Scientist: The target is an (S)-ureidoglycine aminohydrolase cupin domain-containing protein from Pseudomonadota: MGVLNLKKLPEIAEDQLEDWGAVPEPIDSEPSLLRGLTLAENEDGSEVGVWTCTPGKWRRKIQDAEMCYFTHGSCTYTDEQGNVTEINAGDMVYFPAMSLGIWEIKEHSRNAYITYKSK

The starting binder is a nanobody: QVQLVESGGGLVQPGGSLRLSCAASGFPLIYKPVGWFRQDPGKEREFVAALESGGDNAAYADSVKGRFTISRDNAKNTLYLQMNNPKPEDTAVYYCARAKHPFYDYTPEGWGYWGQGTQVTVSS

Folding the sequences together gives this model.
Amino acid sequence: MGVLNLKKLPEIAEDQLEDWGAVPEPIDSEPSLLRGLTLAENEDGSEVGVWTCTPGKWRRKIQDAEMCYFTHGSCTYTDEQGNVTEINAGDMVYFPAMSLGIWEIKEHSRNAYITYKSK
Amino acid sequence: QVQLVESGGGLVQPGGSLRLSCAASGFPLIYKPVGWFRQDPGKEREFVAALESGGDNAAYADSVKGRFTISRDNAKNTLYLQMNNPKPEDTAVYYCARAKHPFYDYTPEGWGYWGQGTQVTVSS
Repeated sequence: MGVLNLKKLPEIAEDQLEDWGAVPEPIDSEPSLLRGLTLAENEDGSEVGVWTCTPGKWRRKIQDAEMCYFTHGSCTYTDEQGNVTEINAGDMVYFPAMSLGIWEIKEHSRNAYITYKSK
Repeated sequence: QVQLVESGGGLVQPGGSLRLSCAASGFPLIYKPVGWFRQDPGKEREFVAALESGGDNAAYADSVKGRFTISRDNAKNTLYLQMNNPKPEDTAVYYCARAKHPFYDYTPEGWGYWGQGTQVTVSS
């Protein structure tokens, strides 16, 4: 497996990303929509890619540890304890495995991500 | 191109056993969450069992825990569902599926690649 290069992530047109459909557990009557692109997948179950999300609130179970670097948008993630993490373009966010919470996507948002199995 | 092809369905007696197979092509099974769903006519697909990517961690619907076992043969790129002690309520079309993105849960919406299905009928 060679080096994989996704050039100019912030400039990639939305129609170059794969349609991932509606979020799994929407809270709003009009669900947020996902698009994404998987850049790499590995035998240990780790995955690297991009995802985008339209405005809306939705519940997300983050089963694997996940790091996101946001290139666009504004959102919050509220955990089960009520702690709110505010996320804007330029932010790097880490979610421990088995994080449970609610996304509120305030503006169309885009990030690069890695998911991986942690102990 | 991703393809999933189920086989091994058929008629089985209650208390017997049946093994379903799902031959995958276009991706290694270990790279993505993979699993089994089932469907009665006129109803939505229902979760049965799944394996996480990267290992042998499995999840089961409560209705099948202790009776069904999901497994994967990486050399053959084949997913299995071993159905022990099946009951009449297990009668359904069984579908092999792969998650399409990292937001999977056990609802059908997070699963994008589906086989054509194989009928299992438990006589009673």

Where do they meet?

Colleague: Numbering each chain sequentially, the binder's CDR1 faces an acidic patch around target Glu41 and Glu47, CDR2 reaches target Lys117, and CDR3 lies against target Trp20, Trp51 and Trp58. The structures, and every verdict on whether a swap strengthens, weakens or maintains binding, are computed rather than measured.

Scientist: What happens with p.Ser53Asp in CDR2 and p.Asp105Leu in CDR3?

Colleague: The design is predicted to bind worse. Binder Ser53 originally hydrogen-bonds through its backbone to target Lys117, while Asp105 sits near the like-charged target Glu25. Removing that repulsion sounds useful, but the variant cannot be placed reliably, and neither swap can be blamed alone.

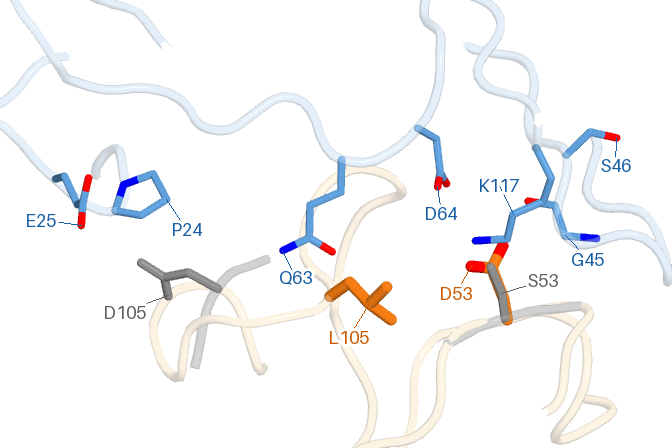
The p.Ser53Asp and p.Asp105Leu swaps are overlaid on the earlier pose, with old side chains gray, new ones orange, and target residues including Glu25, Asp64 and Lys117 blue. Throughout, dashed lines are the polar contacts of just the one model drawn; the text follows the consensus of the predictions, so the two can differ.

Scientist: And p.Gly54Leu in CDR2?

Colleague: It scores below the starting design. Binder Gly54 only grazes target Glu43, Asp44 and Gly45. Leucine's placement is uncertain, but a bulky, greasy side chain may suit this polar stretch poorly.

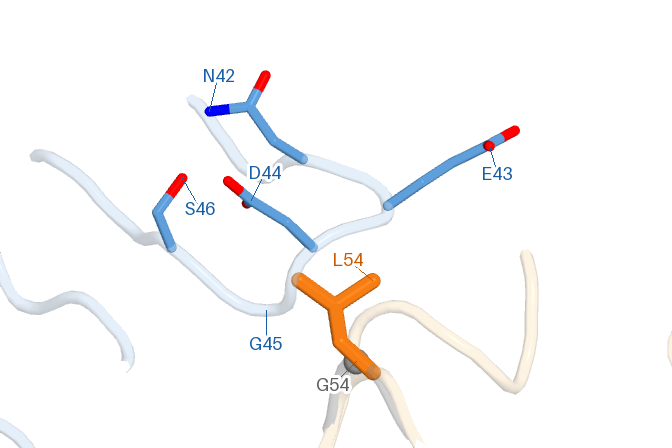
The p.Gly54Leu swap is overlaid on the earlier pose beside target Glu43, Asp44 and Gly45.

Scientist: What about p.His101Phe with p.Phe103Gln, both in CDR3?

Colleague: That comes out far behind in the prediction. Binder His101 rests on target Trp20, and Phe103 nestles among target Trp20, Pro24, Leu34, Trp51, Trp58 and Arg60. Polar glutamine is plausibly a poor filling for that largely hydrophobic pocket, though the swaps come together and yield no dependable structure.

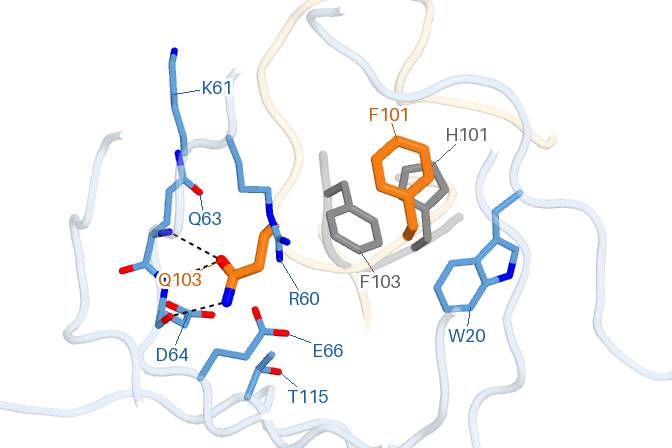
The p.Phe103Gln and p.His101Phe swaps appear with target Trp20, Arg60 and Glu66.

Scientist: How do p.Asp105Val and p.Tyr113Phe fare in CDR3?

Colleague: Together they are predicted to be harmful. Valine removes the negative charge near target Glu25, but phenylalanine lacks the hydroxyl of binder Tyr113, a residue that hydrogen-bonds to target Glu18. Losing that bond could matter, although the new contacts are unclear.

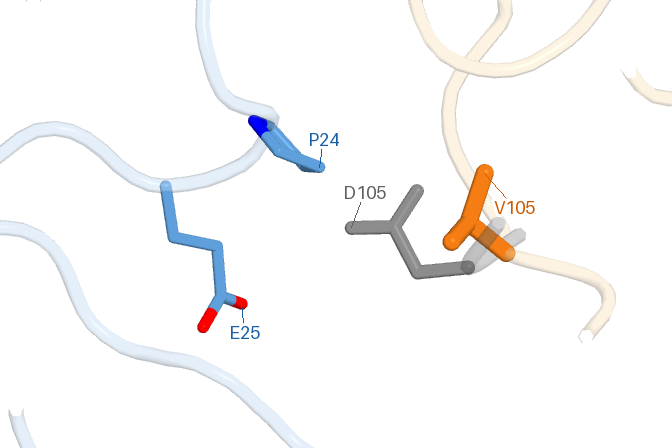
The p.Asp105Val swap is overlaid on the earlier pose near target Pro24 and Glu25.

Scientist: What does p.Tyr31Asp do in CDR1?

Colleague: It is predicted to bind far worse. Binder Tyr31 lies against target Glu41, Asn42 and Glu43. No trustworthy pose emerges, but aspartate probably gives up ring contact while bringing negative charge to an acidic surface.

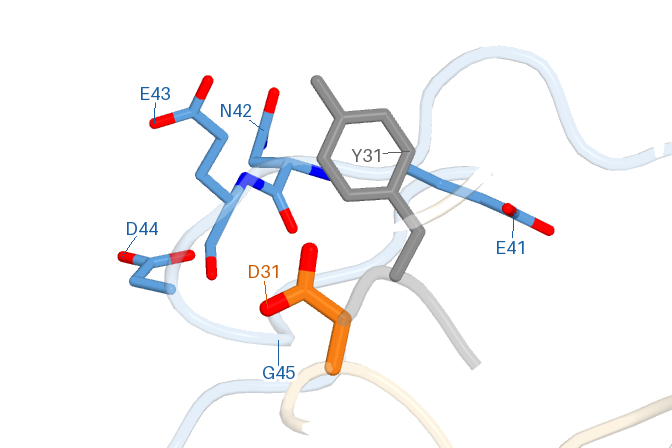
The p.Tyr31Asp swap appears with target Glu41, Glu43 and Asp44.

Scientist: What comes of combining p.Lys100Trp, p.His101Phe and p.Phe103Leu in CDR3?

Colleague: That scores far below the starting design, which remains the incumbent. Binder Lys100 and His101 both rest on target Trp20, and binder Phe103 occupies the tryptophan-lined pocket. Larger rings at 100 and 101 might crowd the loop while leucine underfills the pocket, but the new arrangement is uncertain and the three effects cannot be separated here.

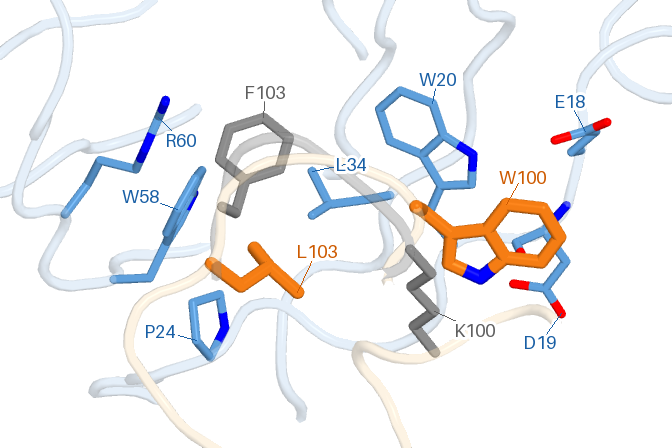
The p.Phe103Leu and p.Lys100Trp swaps appear with target Glu18, Trp20, Leu34 and Trp58.

Scientist: And p.Tyr31His, back in CDR1?

Colleague: This comes out ahead in the prediction and becomes the incumbent. Binder His31 keeps the contacts with target Glu41 and Asn42 but drops the one with Glu43. A smaller polar ring without negative charge may suit the patch, though the contacts alone don't explain the gain.

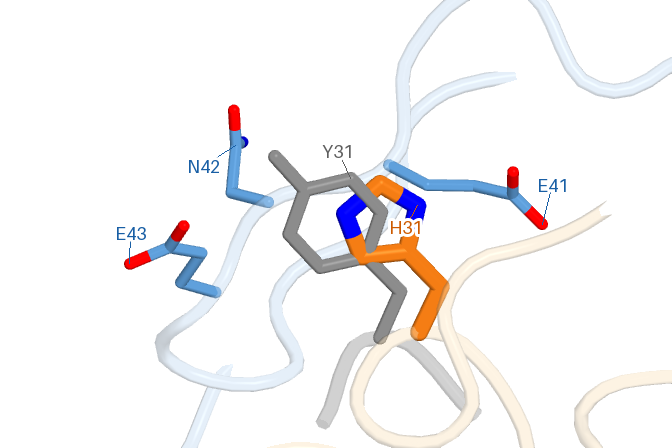
The p.Tyr31His swap appears with target Glu41, Asn42 and Glu43.

Scientist: What about p.Lys32Tyr next door?

Colleague: It scores far below the incumbent. Binder Lys32 forms salt bridges with target Glu41 and Glu47 and a hydrogen bond with target Thr38. Tyrosine's position is unresolved, but a neutral ring cannot replace those charge pairs, which likely explains the loss.

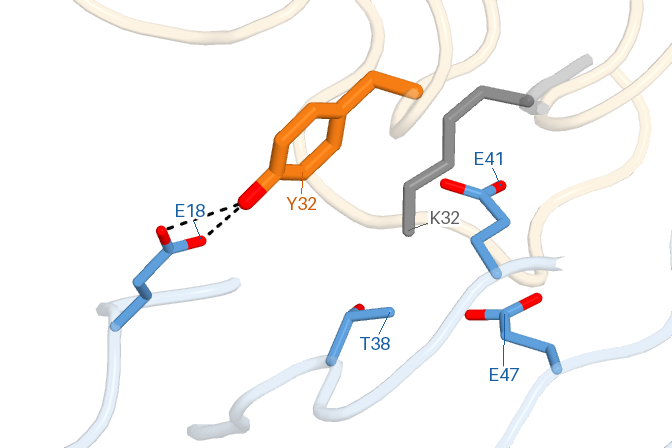
The p.Lys32Tyr swap appears with target Thr38, Glu41 and Glu47.

Scientist: How about p.Ser53Ala in CDR2 with p.His101Ser and p.Pro102Met in CDR3?

Colleague: The combination is predicted to be helpful, and all three swaps carry forward. Binder Ala53 loses serine's hydrogen bonds to target Gly45 and Lys117, while Ser101 still touches target Trp20. Where proline met target Trp20, Glu47 and Tyr113, Met102 meets target Tyr113 and Thr115. Binder Phe103 gains contact with target Trp20 relative to the incumbent. Binder Glu52 escapes the like charge of target Asp64, although Lys32 loses its links to target Thr38 and Glu47. Better CDR3 seating may outweigh the lost bonds, but no single swap earns the credit.

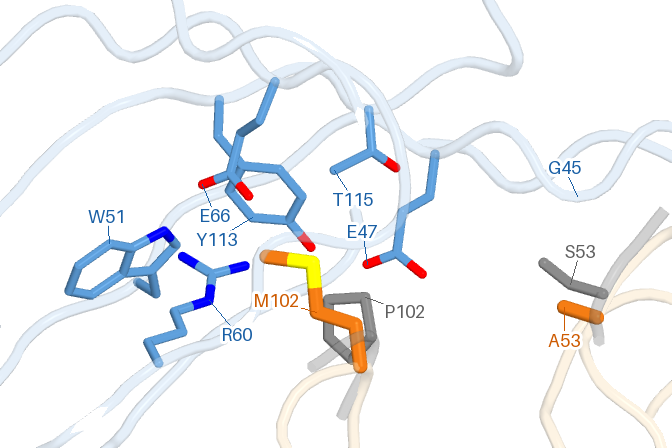
The p.Pro102Met and p.Ser53Ala swaps appear with target Gly45, Tyr113 and Thr115.

Scientist: What follows from p.Gly54Asn with p.Ser101His?

Colleague: The pair comes out behind in the prediction. Binder Asn54 hydrogen-bonds to target Asp64 and touches target Lys117, whereas glycine made little contact, and His101 adds a bond to the backbone of target Trp20. However, the binder shifts, rearranging CDR1 contacts and breaking the salt bridge from its Glu52 to target Lys117. The new bonds apparently do not repay the overall cost.

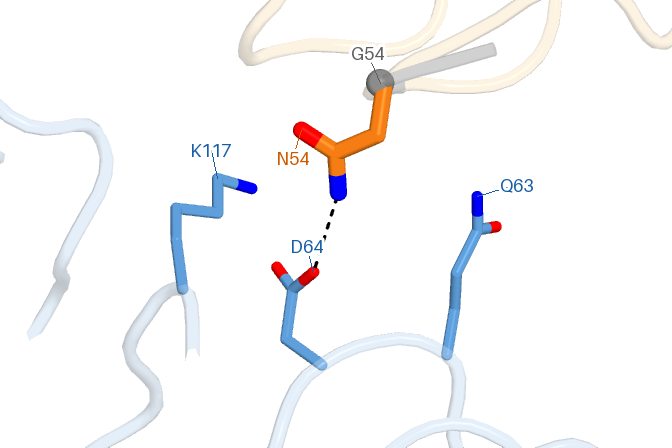
The p.Gly54Asn swap appears near target Asp64 and Lys117, with the old binder overlaid on the new pose.

Scientist: And p.Asp105Asn alone?

Colleague: It is predicted to be harmless, about level with the incumbent, which stays. Binder Asp105 touches target Pro24, whereas Asn105 hydrogen-bonds to the backbone of target Trp20 and Ala22. As the pose moves, binder Lys32 regains its salt bridge with target Glu47, and binder Glu52 loses its bridge with target Lys117. Gains and losses may cancel.

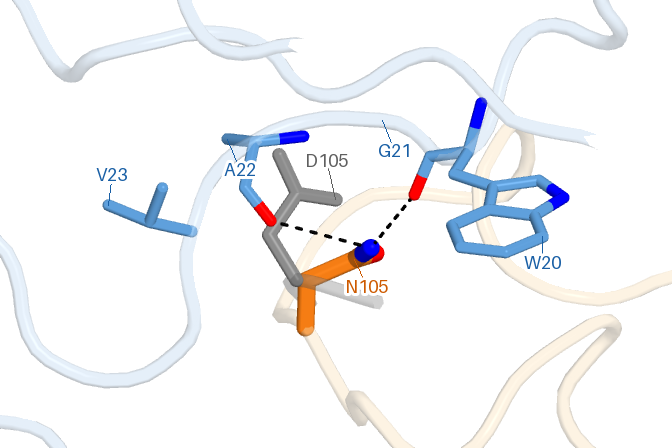
The p.Asp105Asn swap appears near target Trp20, Gly21 and Ala22, with the old binder overlaid on the new pose.

Scientist: What does p.Lys32Tyr do on this incumbent?

Colleague: Again the design is predicted to bind far worse, with no reliable placement. Here binder Lys32 pairs only with target Glu41, suggesting that its charge matters even without the bridge to target Glu47. Tyrosine's bulk may also fit poorly.

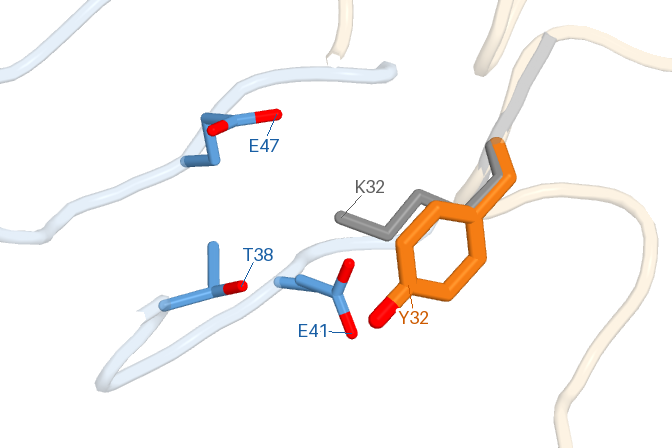
The p.Lys32Tyr swap is overlaid on the earlier pose beside target Thr38, Glu41 and Glu47.

Scientist: How does p.Phe103Leu fare by itself?

Colleague: It is predicted to be very harmful. Binder Phe103 sits against target Trp20, Leu34, Trp51, Trp58 and Arg60. Leucine's contacts are uncertain, but this isolated swap suggests that hydrophobicity is not enough and the pocket prefers a broad aromatic ring.

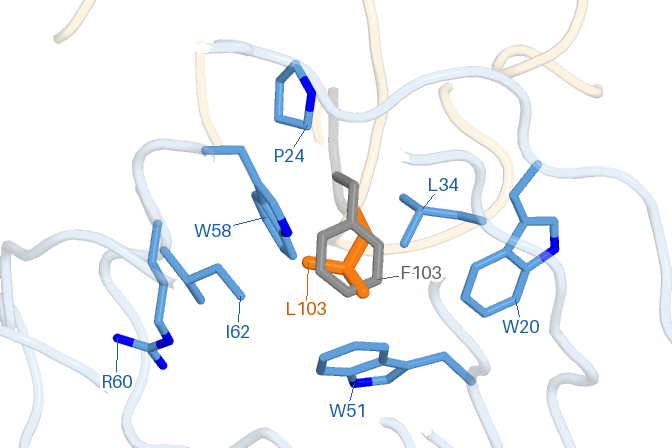
The p.Phe103Leu swap appears with target Trp20, Leu34, Trp51 and Trp58.

Scientist: What about p.Met102Lys with p.Asp105Ser?

Colleague: This design scores far above the incumbent and replaces it. Binder Lys102 keeps methionine's contact with target Tyr113, trades target Thr115 for Glu47, and forms a salt bridge with target Glu66. Its backbone hydrogen-bonds to target Arg60, despite their like charges being close. Binder Ser105 exchanges aspartate's contact with target Pro24 for a bond to the backbone of target Ala22.

The pose also shifts: binder His31 moves from target Glu41 to Asp44 and Gly45, binder Lys32 recovers target Glu47, and binder Glu52 leaves target Lys117. Since p.Asp105Asn gives similar changes without a predicted gain, the Lys102 salt bridge is a plausible contributor, but neither swap is tested alone.

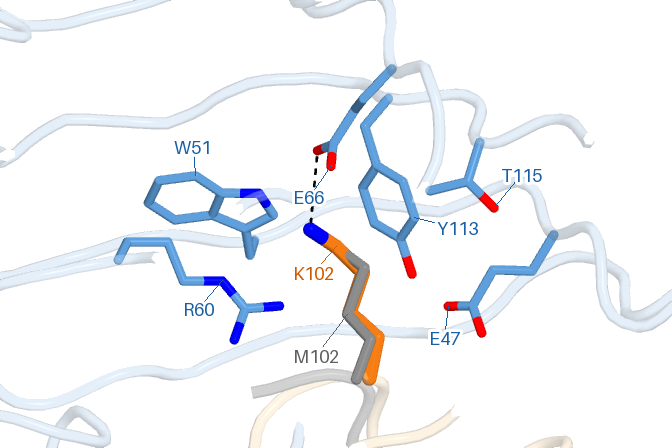
The p.Met102Lys swap appears with target Glu47, Arg60, Glu66 and Tyr113.

Scientist: And p.Phe103Leu in this setting?

Colleague: It comes out far behind in the prediction. Binder Leu103 still reaches target Leu34, Trp51, Trp58 and Arg60, but loses phenylalanine's contacts with target Trp20 and Pro24, so it probably underfills the pocket. Binder Glu52 also loses a salt bridge with target Arg60, and a new one between binder Arg98 and target Glu41 does not rescue the design.

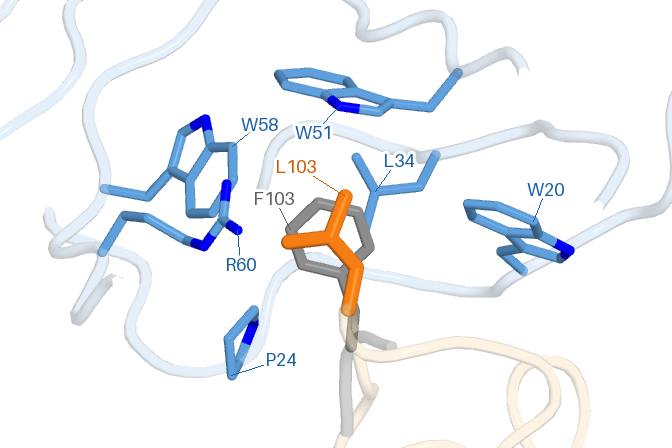
The p.Phe103Leu swap appears with target Trp20, Pro24, Trp51 and Trp58.

Scientist: What about p.Ala53Ser in CDR2 with p.Lys100Tyr and p.Glu109Tyr in CDR3?

Colleague: The result is predicted to bind far worse. Binder position 53 keeps its backbone bond to target Gln63, and position 109 still touches target Asp19. Binder Tyr100 stays against target Trp20 but loses lysine's contact with target Glu18 and its bond to the backbone of target Asp19. Binder Asn57 also loses its bond to target Gln63. Removing a positive charge beside acidic residues may hurt, though the swaps are not separated.

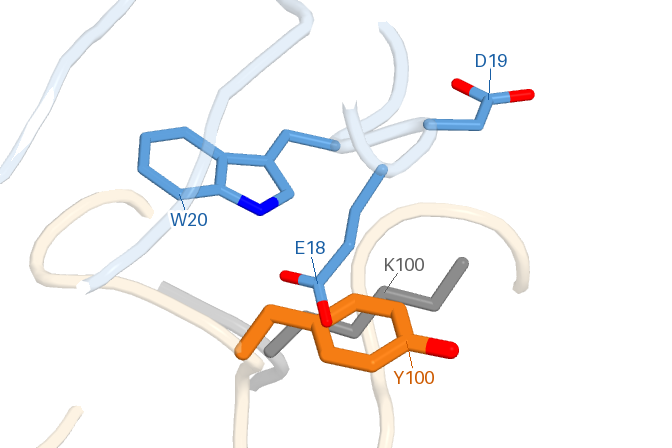
The p.Lys100Tyr swap appears with target Glu18, Asp19 and Trp20.

Scientist: Which design is best overall?

Colleague: The one carrying p.Tyr31His, p.Ser53Ala, p.His101Ser, p.Pro102Lys and p.Asp105Ser. It has a confidently modelled interface and is predicted to bind far better than the start: QVQLVESGGGLVQPGGSLRLSCAASGFPLIHKPVGWFRQDPGKEREFVAALEAGGDNAAYADSVKGRFTISRDNAKNTLYLQMNNPKPEDTAVYYCARAKSKFYSYTPEGWGYWGQGTQVTVSS

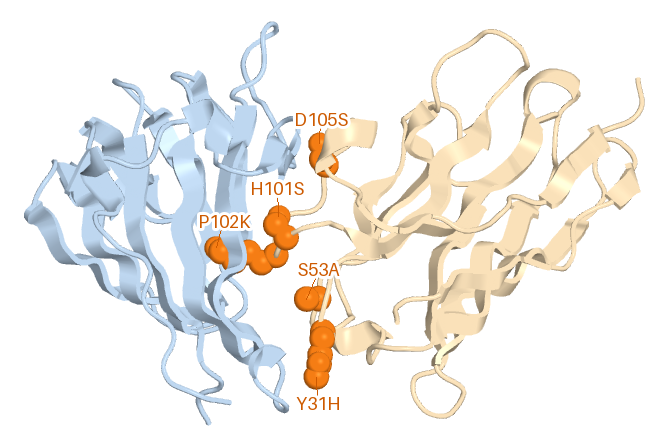
The final complex shows the target in pale blue and the binder in pale orange, with side chains that differ from the start as orange spheres.

Scientist: So what does this target want from a binder?

Colleague: The predictions favor an aromatic anchor supported by positive charges. Binder Phe103 fills the tryptophan-lined pocket, Lys32 pairs with target Glu41 and Glu47, Lys102 pairs with target Glu66, and Lys100 lies along target Glu18, Asp19 and Trp20. Histidine is preferred at binder position 31, and the best design has small residues at 53, 54, 101 and 105, with Ser105 bonding to the target backbone.

The predictions disfavor leucine at binder position 103, tyrosine at 32, aspartate at 31 and leucine at 54. Hydrophobic residues at 105 and aromatics at 100 are suspect too, though they appear only alongside other swaps.